# Designing an antibody Fv against a helical, mixed-charge patch on a bacterial GTP-binding protein

The chemical problem here is a surface that can't make up its mind. The target is a GTP-binding protein from bacteria, and the site is built from helices whose exposed side chains alternate between greasy, basic and acidic. A binder has to cover the greasy parts without burying a charge that has no partner, and it has to place its own charges so they meet opposites rather than likes. The binder is an antibody Fv, with heavy chain VH and light chain VL. All structures and all effects on binding described below were computed with a structure prediction model; nothing was measured.

Target: MNVEHHDLAHEFPEHREKIHSLKLGNAHFAKLFDAYHLVTKDVERLEGENVPVSDEVLEIQKKERIQLKDQLYAILIA

Starting VH and VL: VH: EVKLEESGGGLVQPGGSMKLSCVASGFKSNRYKVNWVRQSPEKGLEWVAEIEIGLDSDVTYYAESVKGRFTISSDKSKRSVYLQMNNLRAEDTGIYFCSLLNIDDEYWGQGTLVTVSS VL: QAVVTQESALTTSPGETVTLTCRSSTGAVTTKNDANWVQEKPDHLFTGLIGGTDYRYPGVPARFSGSLIGDKAALTITGAQTDDEAIYFCALKYDNIWVFGGGTKLTVL

Backbone model:
Amino acid sequence: MNVEHHDLAHEFPEHREKIHSLKLGNAHFAKLFDAYHLVTKDVERLEGENVPVSDEVLEIQKKERIQLKDQLYAILIA
Amino acid sequence: EVKLEESGGGLVQPGGSMKLSCVASGFKSNRYKVNWVRQSPEKGLEWVAEIEIGLDSDVTYYAESVKGRFTISSDKSKRSVYLQMNNLRAEDTGIYFCSLLNIDDEYWGQGTLVTVSS
Amino acid sequence: QAVVTQESALTTSPGETVTLTCRSSTGAVTTKNDANWVQEKPDHLFTGLIGGTDYRYPGVPARFSGSLIGDKAALTITGAQTDDEAIYFCALKYDNIWVFGGGTKLTVL
Repeated sequence: MNVEHHDLAHEFPEHREKIHSLKLGNAHFAKLFDAYHLVTKDVERLEGENVPVSDEVLEIQKKERIQLKDQLYAILIA
Repeated sequence: EVKLEESGGGLVQPGGSMKLSCVASGFKSNRYKVNWVRQSPEKGLEWVAEIEIGLDSDVTYYAESVKGRFTISSDKSKRSVYLQMNNLRAEDTGIYFCSLLNIDDEYWGQGTLVTVSS
Repeated sequence: QAVVTQESALTTSPGETVTLTCRSSTGAVTTKNDANWVQEKPDHLFTGLIGGTDYRYPGVPARFSGSLIGDKAALTITGAQTDDEAIYFCALKYDNIWVFGGGTKLTVL
């Protein structure tokens, strides 16, 4: 199975409660969270459906997914 | 370095039409937002329209004062956003700025002047 | 439509802490209003400072901070500098509609 589900709460189960509170109380975190959700769905779709896109389009999405995850994590551990 | 440049402003009569352009350079993103904001001495800064640029489709929003008269659109291959302004009124006079928001930064252009006068 | 209100003008001195406020006619400002702060310098040079209430954009000096204070959004400049003299606009989001305040002219003497 090559498609992985990148749900922030599954990736950081020890932070599940903080994720919920930050999404409600921190507008920047909420924007990062929503962007991470969207880019994750983009990558899963592009890889899982054999959609003919350029390597550049997919690589931009993968890079953004990593960057968003890192930013979200930095907020979670602060 | 990300740069935004507006163009297409000028003098136009009431009831006329004009198309503004916003060209972005120096960034790579598949998803971002572009806003048109206008400035006048009488109203200060006023938000006009937003386009949320997506991977497949875009979503647009308009200020009530321009809804039905203005259309925001994009050409992703040219990294350009447009504002088509129809049925222009004197109160549409101002300096029009584009601003680009990606997830973690915001950029502004230098503006283009639109004058609606007889 | 909502009205967003800012102080018309404030005066401060180098090294002082000054706070600019942003009030909504609809009630208390919350994080859902996604408060944004933008600086205007001559001639029409706009720089985004703060988004999402308290997120400082890259390259913005650390002396700028955003917050909610009481029912208002606030921009605080801790240790003002002479080149902070500018007009500061806030913008508040209502669903998918943005409304700008009238701007605060900050003078640094």

Numbering runs sequentially along each chain, so it won't match the usual antibody schemes. In the starting model, VH I103 sat in a greasy pocket formed by target K31, L32, A35 and L68. Around it, VH R31 paired with target D42, VH D56 with target R45, and VL D34 with target K31. Each mutant below was compared with the incumbent, meaning the best design up to that point.

## 1. VH N30->L / VH N102->F / VL W98->Y

Here's my read on N30->L / N102->F in VH with W98->Y in VL: probably a gain in affinity, and the triple mutant became the incumbent. VH N30, in CDR-H1, had hydrogen-bonded to Q61 and to the backbone of V57 on the target. L30 packed on V57, I60 and Q61 instead, and its backbone hydrogen-bonded to E64. A greasy side chain plausibly suits V57 and I60 better, but the three mutations came together. Neither VH 102 nor VL 98 had a steady target contact before or after.

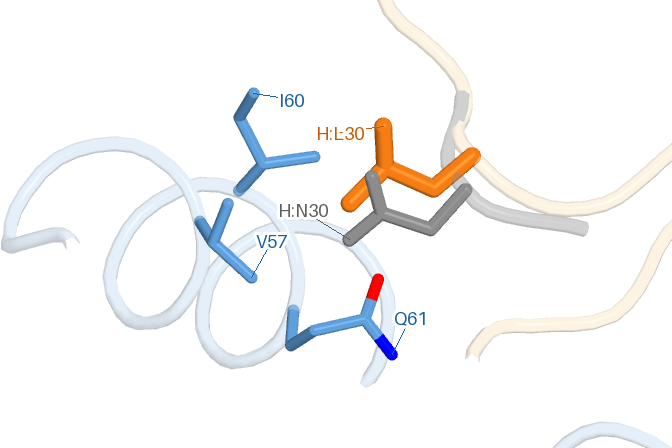
VH N30->L beside target V57, I60 and Q61, with the old side chain in gray, the new one in orange and the target's residues in blue. Here and below, any dashes link polar atoms that lie close in one sampled model; some don't hold up in repeat predictions, and the text doesn't count them.

## 2. VL G52->D

Predicted binding to the target, given G52->D in VL, rose, and the mutant replaced the incumbent. G52 sits in CDR-L2 and, having no side chain, made only glancing contact with target A27, H28 and K31. D52 packed against all three, hydrogen-bonded to H28 and formed a salt bridge with K31. This was a single mutation, so the gain belongs to it, and the likely reason is a negative charge placed beside a lysine.

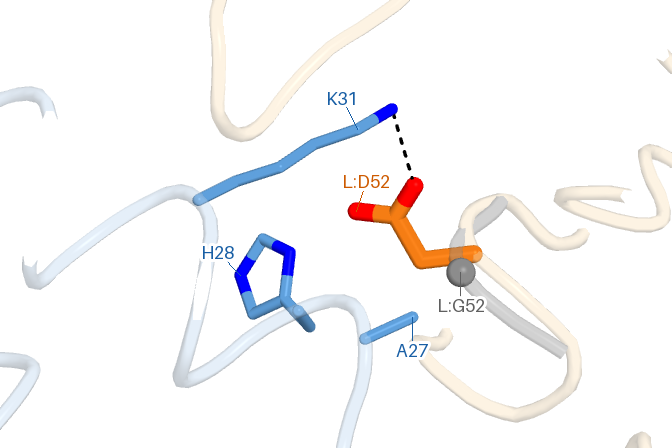
VL G52->D with target A27, H28 and K31.

## 3. VL D34->W

Relative to the incumbent, D34->W in VL was predicted to make an equivalent binder, so the incumbent stayed. D34, in CDR-L1, had a salt bridge with target K31. W34 gave that up and packed on A27 and K31, while neighboring VL T31 also settled on A27. Perhaps the broad aromatic surface made up for the lost charge pair.

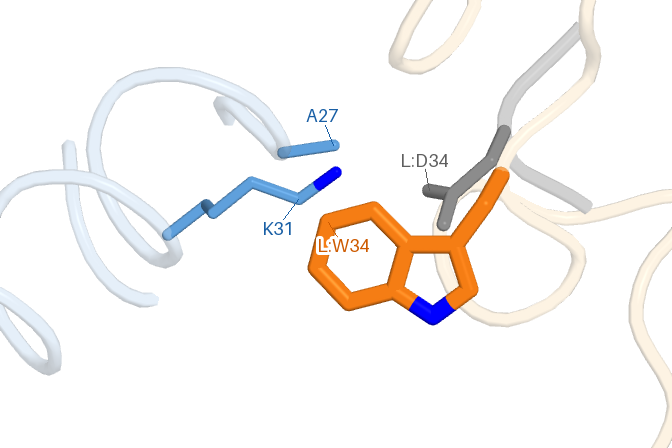
VL D34->W with target A27 and K31.

## 4. VH D104->G

Here's my read on D104->G in VH: probably no real difference, and the incumbent was kept. D104, in CDR-H3, was only in light contact with target H28 and Q71, and G104 kept just a touch of H28. With so little contact to begin with, there was probably little to lose. Nearby, VH R31 lost its salt bridge with E64 and VH I103 lost L68, without a visible cost.

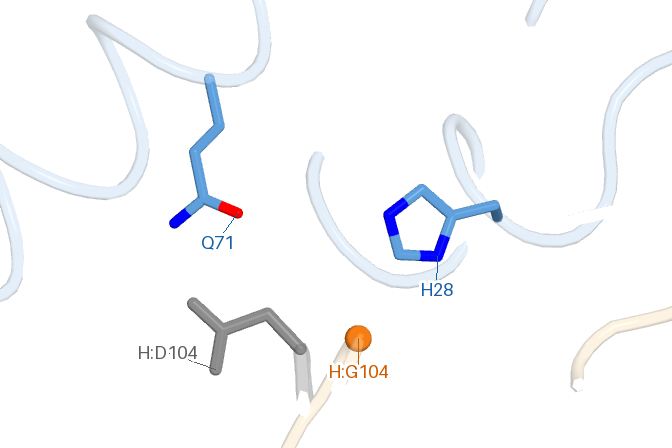
VH D104->G with target H28 and Q71.

## 5. VH L30->Y / VH I103->F / VH D104->E

With L30->Y / I103->F / D104->E in VH, predicted binding dropped by a large margin, and the mutant was discarded. Y30 still packed on target V57 and I60. F103 left K31 and L32 for E64 and Q67, keeping only L68 from its old set. E104 actually gained contacts, packing on H28, L32 and Q71 and hydrogen-bonding to Q71. The salt bridge from VL D34 to K31 disappeared. One possibility is that the bulkier phenylalanine no longer fitted the isoleucine's pocket, but the three mutations can't be separated.

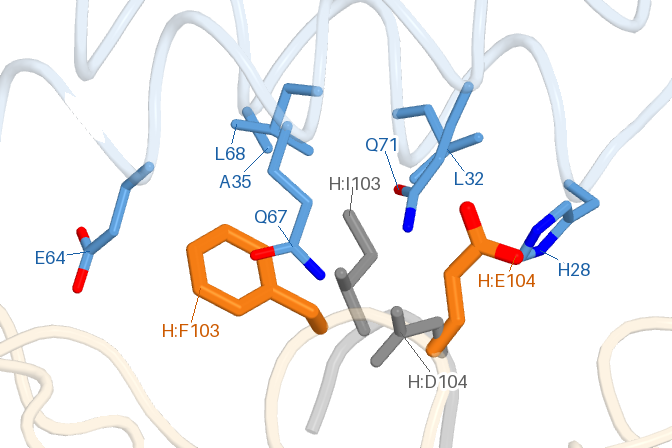
VH I103->F and D104->E with target H28, L32, A35, E64, Q67, L68 and Q71.

## 6. VL Y55->F

Relative to the incumbent, the Y55->F mutant in VL came out as an equivalent binder in the model, and it was not carried forward. Y55, in CDR-L2, packed on target H28, and so did F55. The two differ only by a hydroxyl, which had no listed target contact, so the aromatic ring is probably what counts here.

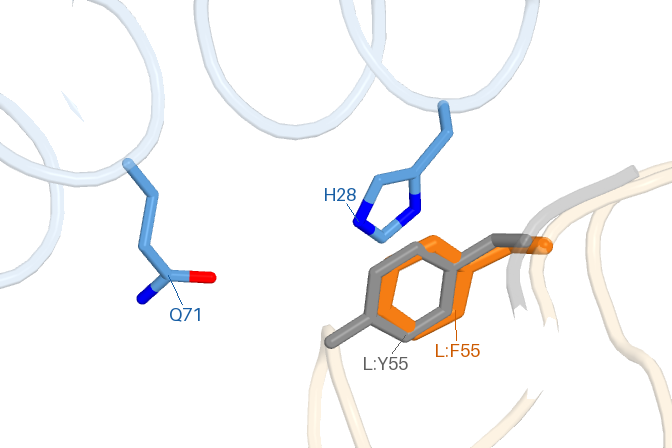
VL Y55->F with target H28 and Q71.

## 7. VH S29->P / VH D56->G / VL Y55->F

Here's my read on S29->P / D56->G in VH with Y55->F in VL: probably a loss in affinity, and a large one. The incumbent stood. VL F55 packed on target H28 as before, and that mutation had been neutral alone, so suspicion falls on the VH pair. P29 kept the same slight contact with E64 as S29. D56, in CDR-H2, had a salt bridge with R45, although it also sat near the like charge of D42; G56 had no steady contact. Losing the charge pair with R45 may explain much of the drop, but P29 can't be cleared.

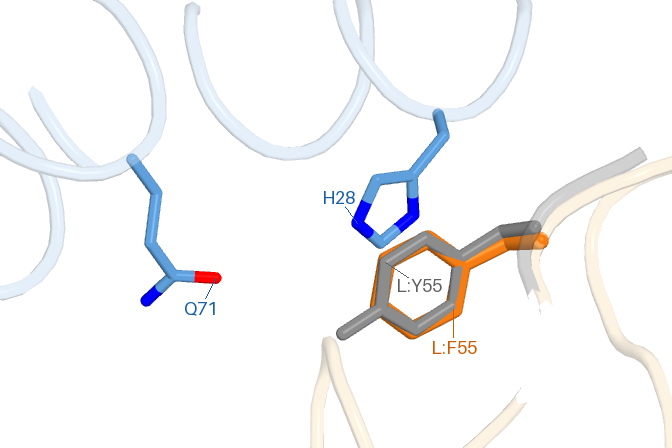
VL Y55->F, as part of this triple mutant, with target H28 and Q71.

## 8. VL D52->H

Predicted binding, given D52->H in VL, dropped, so D52 was retained. H52 still packed on target A27, H28 and K31 and still hydrogen-bonded to H28. What it lost was the salt bridge with K31. Histidine can't supply the negative charge that aspartate does, which is the probable reason. VH I103 also lost its contact with L68, though the same loss had come without penalty in the D104->G mutant.

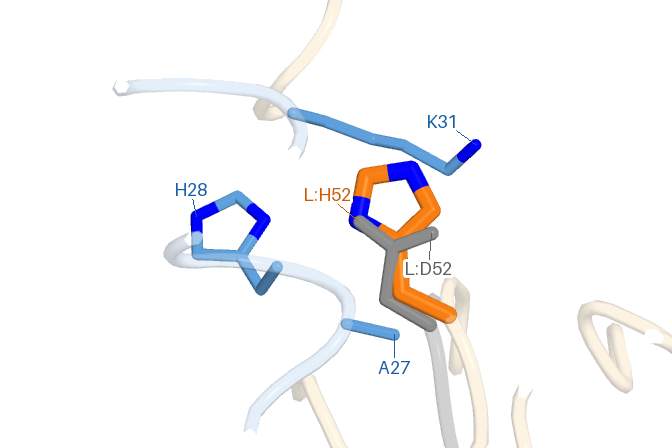
VL D52->H with target A27, H28 and K31.

## 9. VH S29->Y / VH L55->H / VH I103->Q

Relative to the incumbent, S29->Y / L55->H / I103->Q in VH made a much poorer binder by prediction, and the mutant was dropped. In the incumbent, L55 packed on target D42 and Q61, and I103 on K31, L32 and L68. None of the three new side chains could be placed reliably, so there are no new contacts to interpret. Two of the mutations swapped greasy residues for polar ones, which may have weakened the packing, but the blame can't be divided.

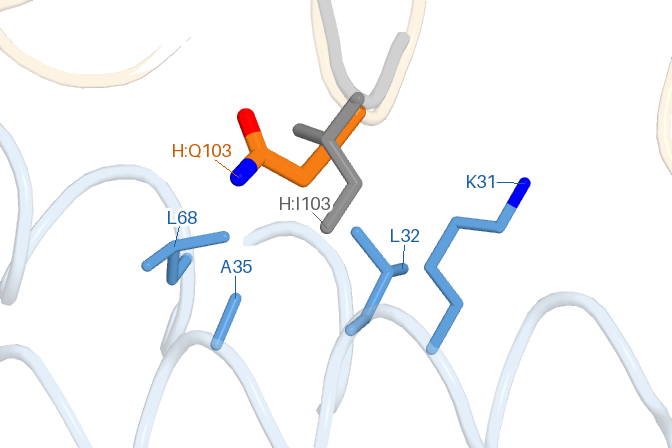
VH I103->Q with target K31, L32, A35 and L68.

## 10. VH L30->P

Here's my read on L30->P in VH: probably a loss in affinity, and the incumbent held. L30 packed on target V57 and I60, whereas P30 kept only I60. VH R31 next door lost its salt bridge with E64. Proline offers less greasy surface than leucine and is more rigid, so a poorer fit is a reasonable inference.

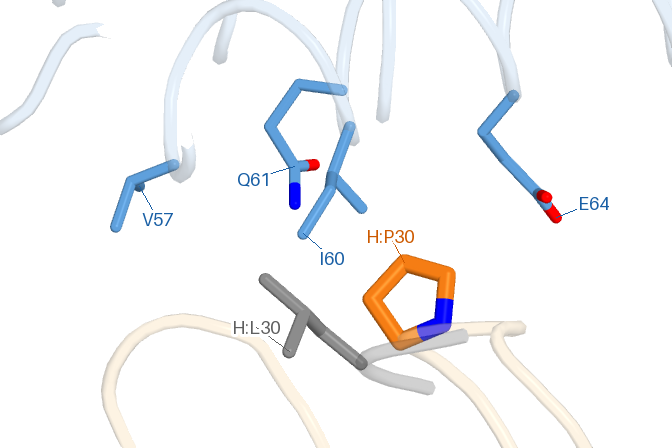
VH L30->P with target V57, I60, Q61 and E64.

## 11. VL T31->F

Predicted binding stayed level with T31->F in VL, and the mutant was not adopted. T31, in CDR-L1, lightly touched target G25 and A27. F31 packed more firmly on A27 but lost G25. A small alanine probably gives a large ring little to hold.

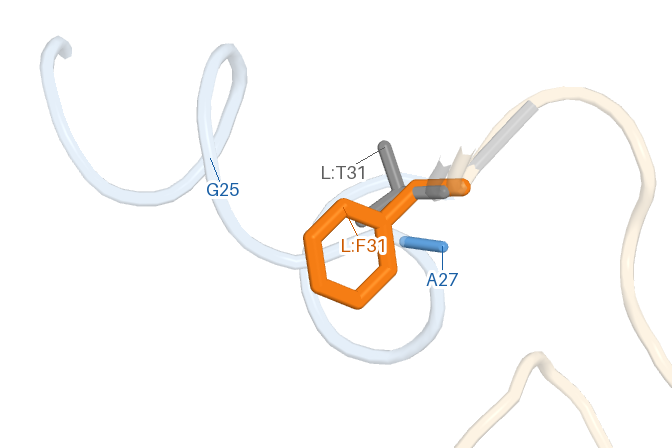
VL T31->F with target G25 and A27.

## 12. VH L30->I / VH D104->G / VL D52->E

Relative to the incumbent, L30->I / D104->G in VH with D52->E in VL was predicted to be a poorer binder, and it was set aside. I30 packed on target I60 and Q61 but lost V57. G104 had been neutral alone. E52 kept its hydrogen bond to H28 and its salt bridge with K31, yet lost its packing on A27. The longer glutamate may fit less snugly, but I30 could equally be responsible.

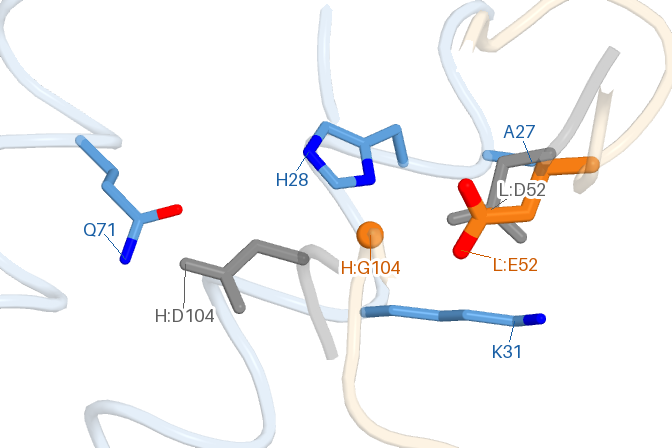
VL D52->E and VH D104->G with target A27, H28, K31 and Q71.

## 13. VH R31->K

Here's my read on R31->K in VH: probably no real difference, so the incumbent was unchanged. R31, in CDR-H1, packed on target L38, formed salt bridges with D42 and E64, and hydrogen-bonded to Q61. K31 kept the D42 salt bridge and the Q61 hydrogen bond and lost the rest. The preserved positive charge could account for the tie, though the next mutant tests that idea.

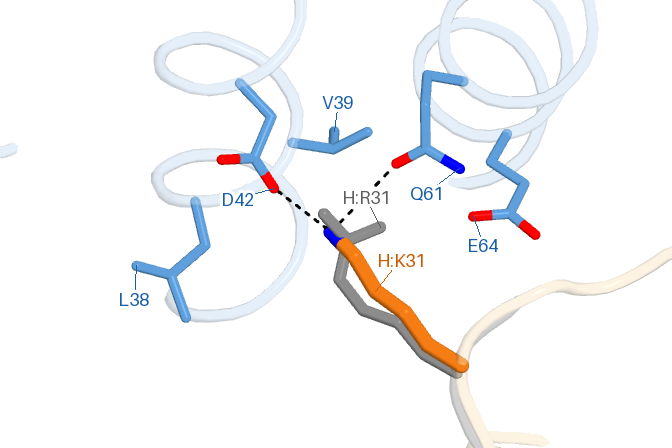
VH R31->K with target L38, V39, D42, Q61 and E64.

## 14. VH R31->N

Predicted binding, given R31->N in VH, also stayed level, and R31 remained in place. N31 has no charge and kept only the hydrogen bond to target Q61. VH L55 lost its packing on Q61 too. So the positive charge was apparently not essential; the polar contact with Q61, common to all three residues, may be enough.

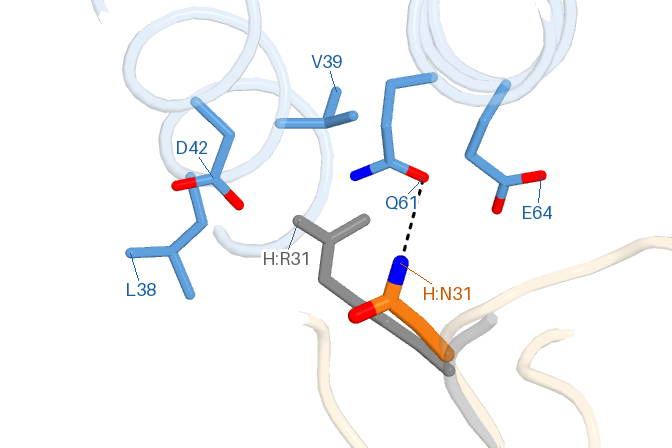
VH R31->N with target L38, V39, D42, Q61 and E64.

## 15. VH L30->F / VH L55->M / VL D52->Y

Relative to the incumbent, L30->F / L55->M in VH with D52->Y in VL made the binder a poorer one in the model, and it went no further. F30 packed on target V57, I60 and Q61, and M55 on D42, L46 and Q61, so both gained contact. Y52 still packed on A27, H28 and K31 but lost its hydrogen bond to H28 and its salt bridge with K31. The missing negative charge is a likely contributor, as with H52, though the mutations weren't tested apart.

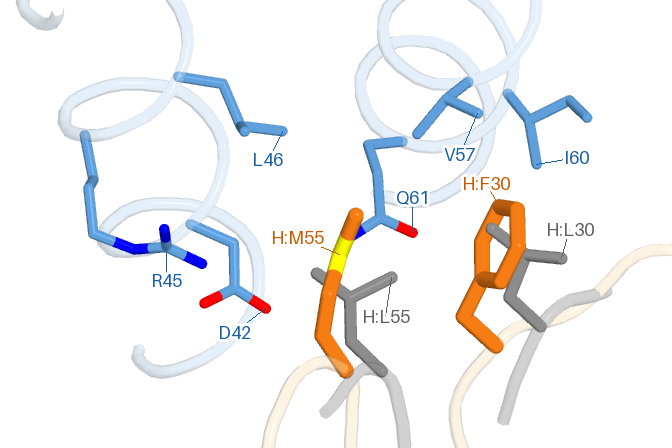
VH L55->M and L30->F with target D42, R45, L46, V57, I60 and Q61.

## 16. VL Y57->Q

Here's my read on Y57->Q in VL: probably a gain in affinity, and this mutant became the new incumbent. The contacts don't explain why. Neither Y57 nor Q57, in CDR-L2, had a steady target contact. Elsewhere, VH L30 gained Q61, VH F102 packed on E64 and VH D104 hydrogen-bonded to H28. Against that, VH R31 lost E64 and VH L55 lost Q61, while VH D56 no longer sat close to the like charge of D42.

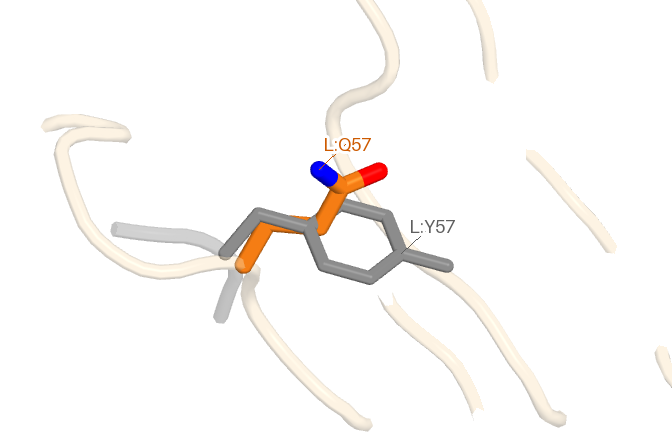
VL Y57->Q, with no target residue close enough to be drawn.

## 17. VH K28->F

Predicted binding dropped with K28->F in VH, and the incumbent was kept. K28, in CDR-H1, only grazed target I60. F28 lightly touched I60, K63, E64 and Q67, and VL D52 lost its packing on A27. A greasy ring among mostly charged and polar neighbors is a plausible mismatch.

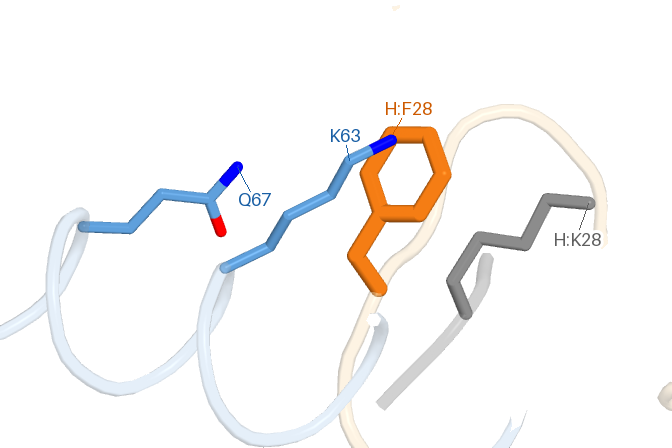
VH K28->F with target K63 and Q67.

## The best design and what this target wants

The best design overall was the Y57->Q mutant, which combined VH L30 and F102 with VL Y98, D52 and Q57. It was predicted to bind far better than the starting design, with moderate confidence in the modelled interface.

Final VH and VL: VH: EVKLEESGGGLVQPGGSMKLSCVASGFKSLRYKVNWVRQSPEKGLEWVAEIEIGLDSDVTYYAESVKGRFTISSDKSKRSVYLQMNNLRAEDTGIYFCSLLFIDDEYWGQGTLVTVSS VL: QAVVTQESALTTSPGETVTLTCRSSTGAVTTKNDANWVQEKPDHLFTGLIGDTDYRQPGVPARFSGSLIGDKAALTITGAQTDDEAIYFCALKYDNIYVFGGGTKLTVL

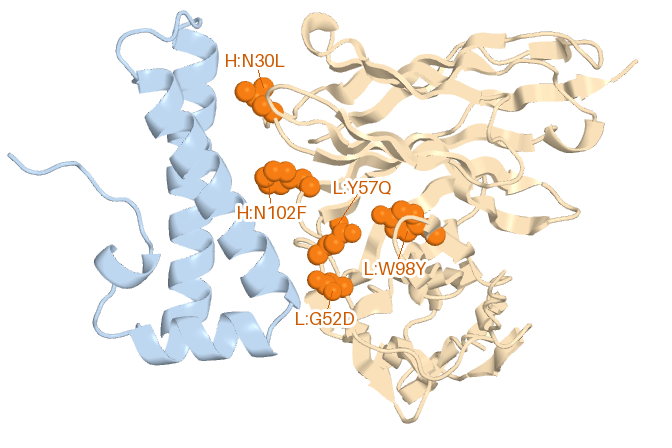
The whole final complex, with the target in pale blue, the binder in pale orange and the side chains that differ from the start as orange spheres.

The clearest preference in these predictions is for a short, negatively charged side chain at VL 52, facing target K31. Aspartate beat glycine and histidine in single mutations; glutamate and tyrosine appeared only in poorer combinations.

At VH 30, facing V57, I60 and Q61, the predictions favor leucine. Proline was worse alone, while tyrosine, isoleucine and phenylalanine each fell short alongside other mutations. At VH 103, isoleucine on K31 and L32 looks worth keeping, since phenylalanine and glutamine both appeared in much poorer mutants, though never alone. The same caution applies to VH D56, which pairs with R45, and to greasy VH L55 beside D42. VH K28 is better left as lysine than changed to phenylalanine.

Other positions looked forgiving. VH 31 accepted arginine, lysine or asparagine, VL 34 aspartate or tryptophan, VL 55 tyrosine or phenylalanine, VL 31 threonine or phenylalanine, and VH 104 aspartate or glycine. What the predictions warn against is removing the negative charge at VL 52, putting a greasy ring at VH 28, and assuming that more contacts mean tighter binding. VL Q57 is a reminder that a predicted gain can also come from a residue that doesn't touch the target at all.